Engineer: This site on the clostridial phosphatase YniC mixes exposed aromatic rings with acidic and basic side chains, so a binder must cover greasy surface while accommodating charges.

The target is: MLDLSNCRCIIFDLDGTILDSTQVWAKVDMDFLGRRGIPVSKEYMQEIKTHTFESGSVYTKEKYNLPESTEEIMKEWYDAACKAYTDKVVLKPYAKTFIEQMHNNGLKIVSATSSDRALFEPCLRRNGIYGFFDAFTQTNEVPRGKKFPDVYMKAAGKAGCSVNECIVFEDVLSAAQGAKSGGFTVVAVYDEASADDWPDICRIADYNIRSYSELI

The starting helical minibinder is: GRYLELKMALAYTFYRLKVLDKELDAAMSAPGGDQERIAEVDESIAWYEAIRSQLTKEIKALE

Backbone model:
């Protein structure tokens, strides 16, 4: 049973924790090739991982002899990702109900996210939960990524709360470890993309849920 | 324009780092840890973190 007796603030990760969104960019890549009748190969998917956005567009254009400029390719990828977040990404089941209950109980609700605001803000607005958030902290606001506590500590600071007054929700093992290393209470949230890690995530976290229905 | 290109690259860079966090988790959870894979993923994380930092700085300079 999650203990909220000392909690003044909930710090949510977004992608994979609140948003059912972990597959968006992979689907963008697959749909881009699919529209051109190009089969998705293991070799392409492995190679594209080693590229930046710009160099990946060069690689893709050259590999498939595409007529579009690299700028046109990048814009098509980006527009598809934006459209997916704006129009299609849904919340994890019962997440809205849980967020509403925490808001109604007077808790501050903030984010610590590796997601870009241009993507997550329209998504949160369409799903009717943007207005419950008191602040957002993105990982580019801190020097180190989520295997360190930096982003969670900054999120707590924006809420005016100490570490021991905050509960962090996360779906990724290294991020859960980062939050724990800062002294935060951590709730692990199940996501299919991290299914193989779930036993280890549960061991590190103070609590674990497979669905927000367990908390309402 | 250049501003939009930077925003697009930043959004993708955020995504890559989320994926790499999961890949690091998988490498660390292997029995005995896969040290070679951990080192590869850690190097990729550092590279994308540097890219994210540079993109953030360049975007801020144009705003």

Analyst: All structures and binding effects here are computed, and would need experiments to confirm them. Each mutant is compared with the reference, the best design so far.

Engineer: Should S29A be avoided?

Analyst: Yes, predicted binding drops. Binder Ser29, in the first helix, hydrogen-bonds to target Asp200. Alanine lacks the hydroxyl, a plausible cause, though the mutant cannot be placed reliably.

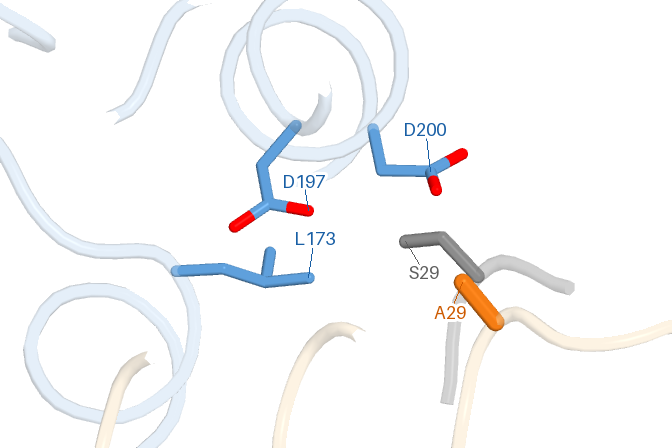
S29A near target Leu173, Asp197 and Asp200, with the old side chain gray, the new orange and target residues blue. Throughout, dashed lines are the polar contacts of just the one model drawn; a bond that most other predictions lack is treated as absent in the text.

Engineer: Is binding worse or better with Y12V?

Analyst: Worse, as modelled. Binder Tyr12 rests against target Trp25, Thr52 and Phe53. Valine is probably too short to cover that aromatic patch, although its pose is uncertain.

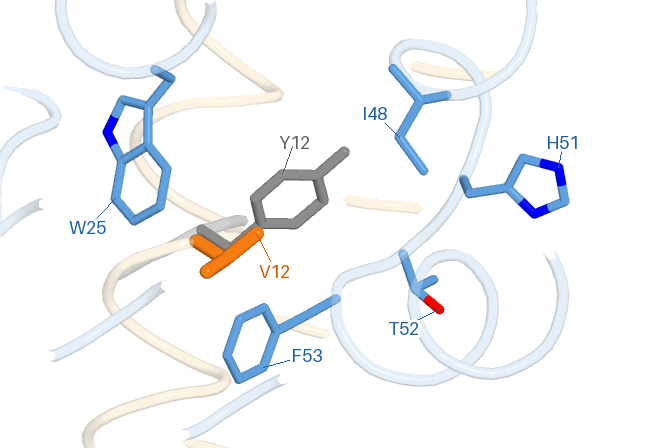
Y12V beside target Trp25, Thr52 and Phe53.

Engineer: How does A9F alter recognition of the target?

Analyst: Predicted recognition worsens. Binder Ala9 only grazes target Phe53. A rigid ring may not fit there, but no dependable structure confirms this.

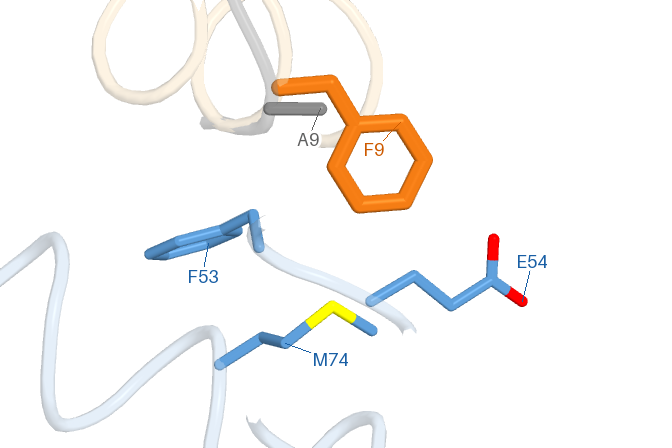
A9F with target Phe53, Glu54 and Met74.

Engineer: How's binding affected by D42A?

Analyst: Negatively, in the prediction. Asp42, on the binder's second helix, forms a salt bridge with target Lys147. The mutant's placement is unclear, but alanine cannot supply that charge.

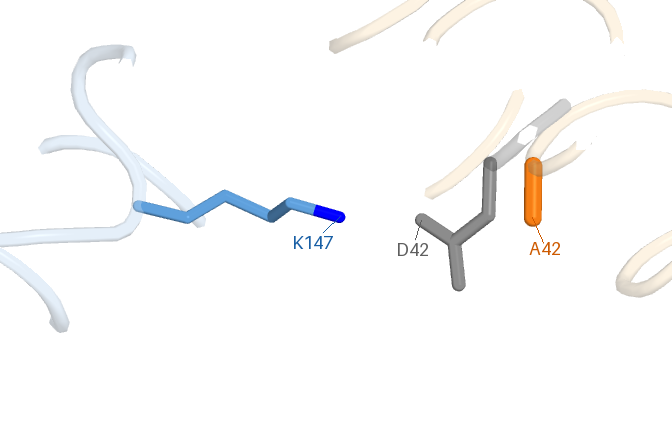
D42A and target Lys147.

Engineer: Say whether K7E+A11T raises binding.

Analyst: It doesn't; computed binding is about flat. Binder Thr11 keeps alanine's packing and adds hydrogen bonding to target Asp116 and contact with Leu119. However, binder Glu7, replacing a lysine that skims target Tyr78, puts negative charge near that same aspartate. The effects may cancel.

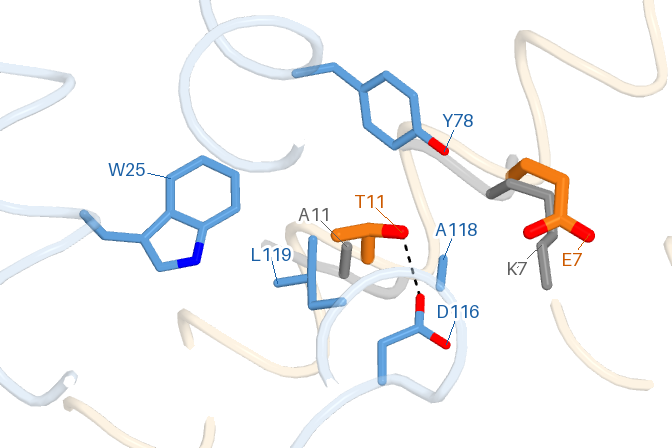
K7E+A11T near target Tyr78, Asp116 and Leu119.

Engineer: Does K22F strengthen binding?

Analyst: No, predicted binding stays about the same. Binder Lys22 bridges to target Asp171 and hydrogen-bonds to Ser194. Phenylalanine gives these up, but stays against target Val172 and Ala193 and reaches Thr22, so packing may compensate.

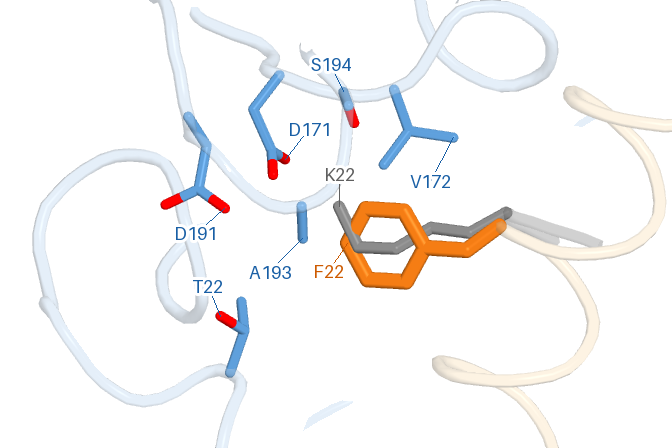
K22F among target Thr22, Asp171, Val172 and Ala193.

Engineer: Should E5K be avoided?

Analyst: No, it greatly boosts predicted binding. Glu5, early in the binder's first helix, sits close to target Glu54 and Glu71. Lysine forms salt bridges with both, presumably turning repulsion into attraction, and binder Leu4 settles against target Lys75. This mutant becomes the reference.

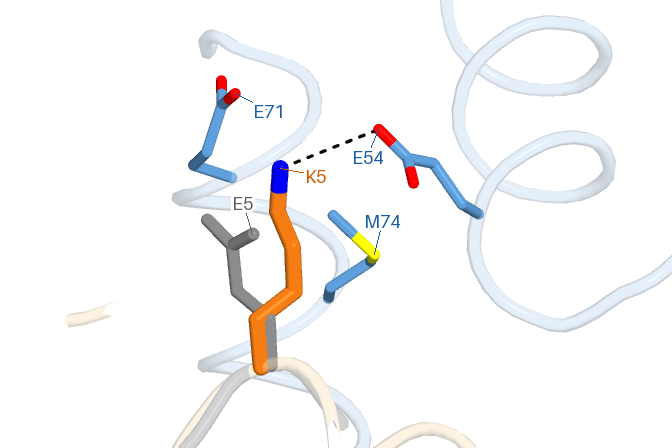
E5K facing target Glu54, Glu71 and Met74.

Engineer: Is binding worse or better with D21T+I51T?

Analyst: Far worse, as computed. Binder Asp21 loses its light touch on target Lys146, and Ile51 its touch on target Thr52. Binder Lys22 also lets go of target Asp171 and Ser194, but K22F tolerates that, so the contacts explain little. Neither edit can be blamed alone.

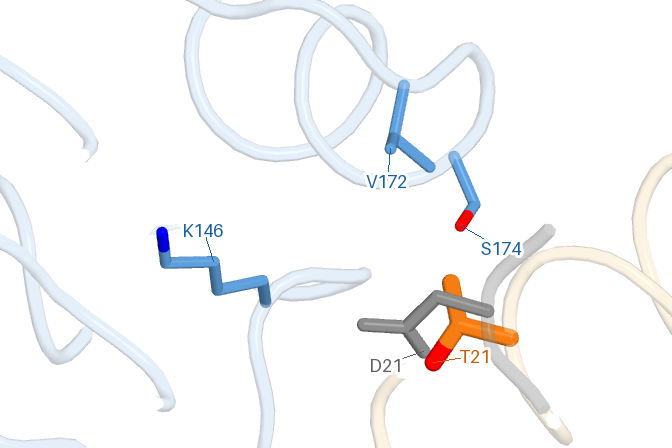
D21T near target Lys146, Val172 and Ser174.

Engineer: How does K22R+S53D alter recognition?

Analyst: Modelled recognition improves, and both edits enter the reference. Binder Arg22 keeps lysine's partners and also packs against target Thr22, perhaps through its longer reach. Binder position 53 makes no lasting contact with either side chain, yet its contribution cannot be excluded.

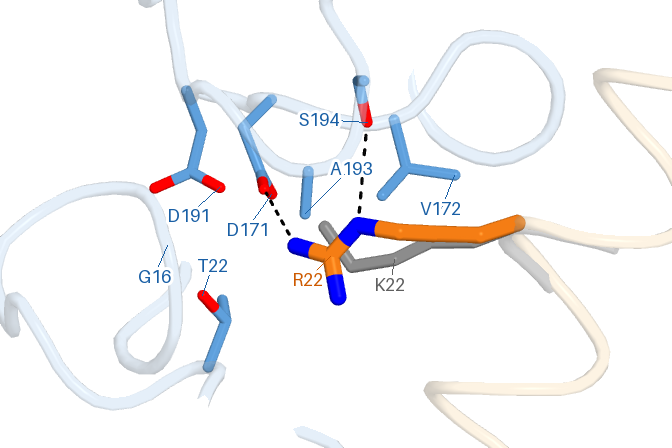
K22R among target Thr22, Asp171 and Ser194.

Engineer: How's binding affected by K5R?

Analyst: Negatively, by prediction. In the current reference, binder Lys5 packs and pairs with target Glu54. Arginine instead pairs with target Glu71 and leans on Met74. The charge is unchanged, so geometry seems to matter too.

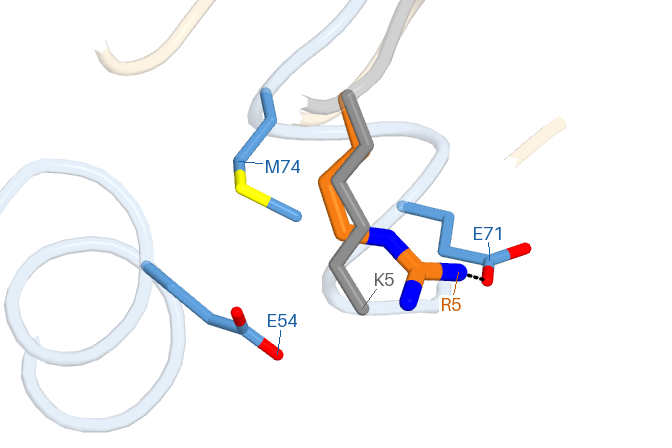
K5R with target Glu54, Glu71 and Met74.

Engineer: Say whether F14M+T56S raises binding.

Analyst: It doesn't; expected binding falls sharply. Binder Phe14 lies across target Ser114, Ser115, Asp116 and Asn140, whereas methionine misses Ser115 and Asp116. Binder Ser56 also loses threonine's hydrogen bond to target Asn140. Either loss could matter.

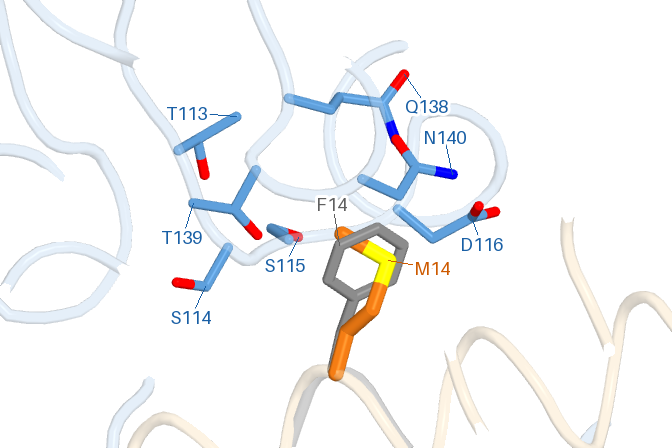
F14M beside target Ser114, Ser115, Asp116 and Asn140.

Engineer: Does L4S+A9K strengthen binding?

Analyst: No, predicted binding gets much weaker. Binder Lys9 gains a salt bridge to target Glu54, but serine gives up leucine's packing on target Lys75, and binder Glu23 and Tyr48 lose their bonds to target Lys49. The new pairing apparently cannot cover those losses.

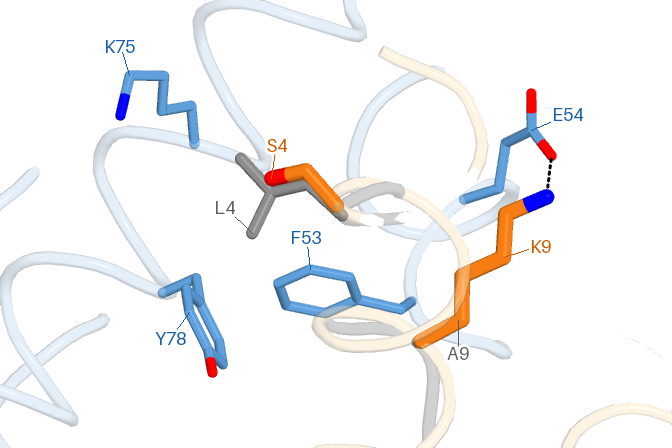
L4S+A9K near target Phe53, Glu54 and Lys75.

Engineer: Should F14I+E49D be avoided?

Analyst: Yes, computed binding drops steeply, with no trustworthy pose. Branched isoleucine may fit poorly where the binder's flat Phe14 ring lies. Aspartate also shortens binder Glu49, which brushes target Gly145, so the cause remains unresolved.

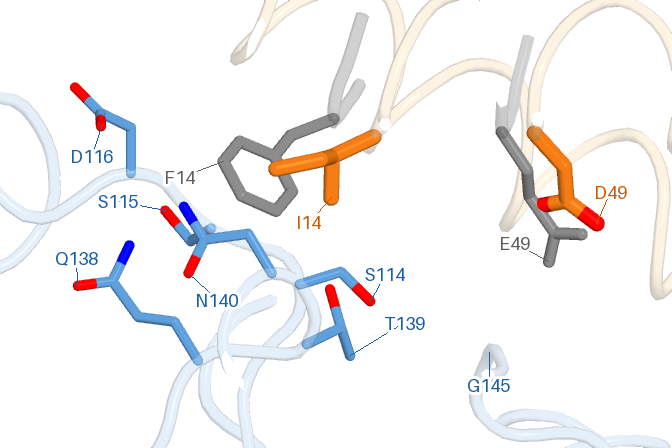
F14I+E49D with target Ser114, Asp116, Asn140 and Gly145.

Engineer: Is binding worse or better with L17F?

Analyst: Far worse, in the model. Neither side chain at binder position 17 holds a target contact, and the scattered shifts elsewhere offer no clear explanation. The larger ring might disturb the binder's own packing.

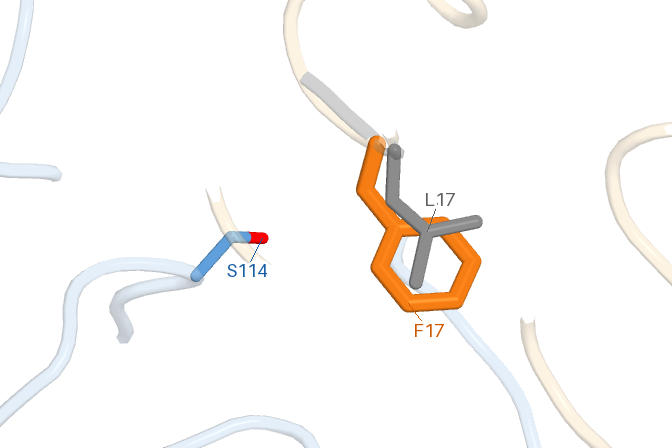
L17F and target Ser114.

Engineer: How does D25G+Y48W alter recognition?

Analyst: Predicted recognition improves greatly, making this the reference. Glycine sacrifices binder Asp25's hydrogen bonds to target Leu173 and Ser174, but removes a negative charge beside target Asp197. Binder Trp48 trades tyrosine's hydrogen bonds to the target backbone at Lys49 and His51 for packing on His51 and Thr52. Less repulsion, broader packing or both could be responsible, despite salt bridges lost at binder Arg22 and Glu23.

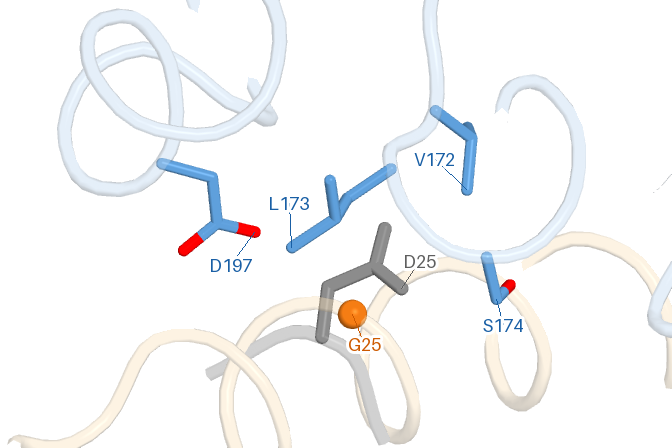
D25G near target Leu173, Ser174 and Asp197.

Engineer: How's binding affected by A9M+A30R?

Analyst: It isn't, really, as predicted. Binder Met9 adds packing on target Phe53 and Glu54, while position 30, in a binder loop, stays unengaged. Flexible methionine may fit where phenylalanine does not.

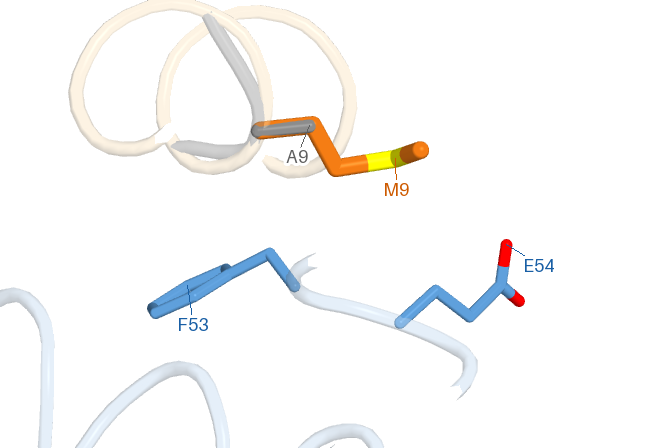
A9M beside target Phe53 and Glu54.

Engineer: Say whether G25V raises binding.

Analyst: It doesn't; it lowers modelled binding substantially. Valine presses on target Leu173 and Asp197, which glycine scarcely meets, while binder Ala11 loses its packing and Phe14 its backbone hydrogen bond to target Ser114. Branched bulk here may shift the whole helix.

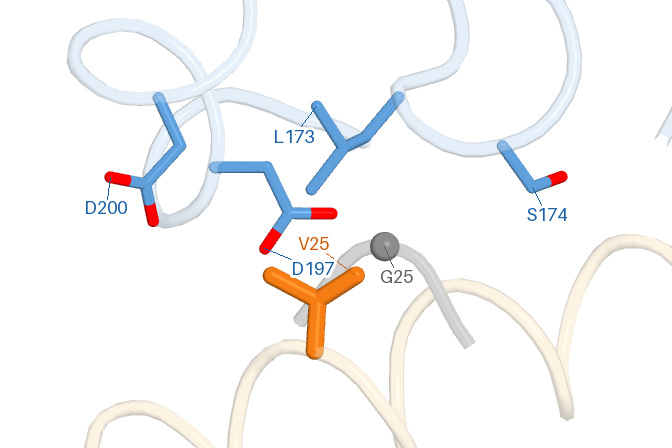
G25V among target Leu173, Ser174 and Asp197.

Engineer: Which design ranks best overall?

Analyst: The one carrying E5K+K22R+D25G+Y48W+S53D, predicted to bind far better than the start, with a confidently modelled interface.

Its sequence is: GRYLKLKMALAYTFYRLKVLDRELGAAMSAPGGDQERIAEVDESIAWWEAIRDQLTKEIKALE

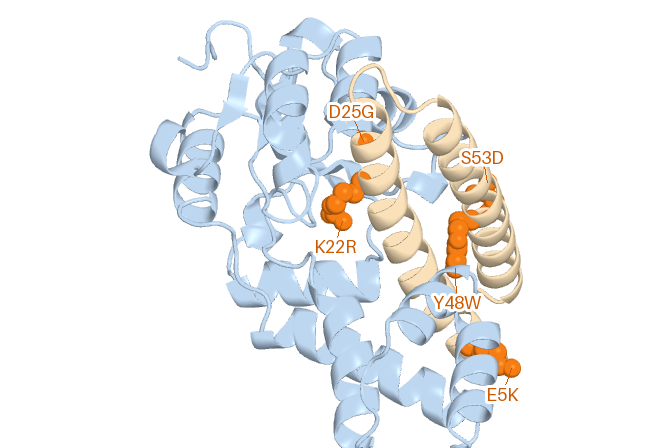
The final complex, with the target pale blue, the binder pale orange and side chains differing from the start as orange spheres.

Engineer: What does this target want from a binder?

Analyst: The predictions favor a first helix with a nonpolar face: Leu4 and Met8 along the target helix bearing Lys75, and aromatic Tyr12 and Tyr15 against target Trp25. They favor lysine over glutamate or arginine at binder position 5, facing target Glu54 and Glu71, along with serine at 29 for target Asp200 and aspartate at 42 for target Lys147. Binder Lys18 pairs with target Asp13 and Asp171, though it is never varied, and position 22 accepts long basic or aromatic side chains.

Binder Phe14, Thr56 and Trp48 look preferable too, on the evidence of paired edits only, and glycine suits the close approach at 25. The predictions argue against valine at binder positions 12 and 25, phenylalanine at 9 and 17, and acids facing the target's glutamates.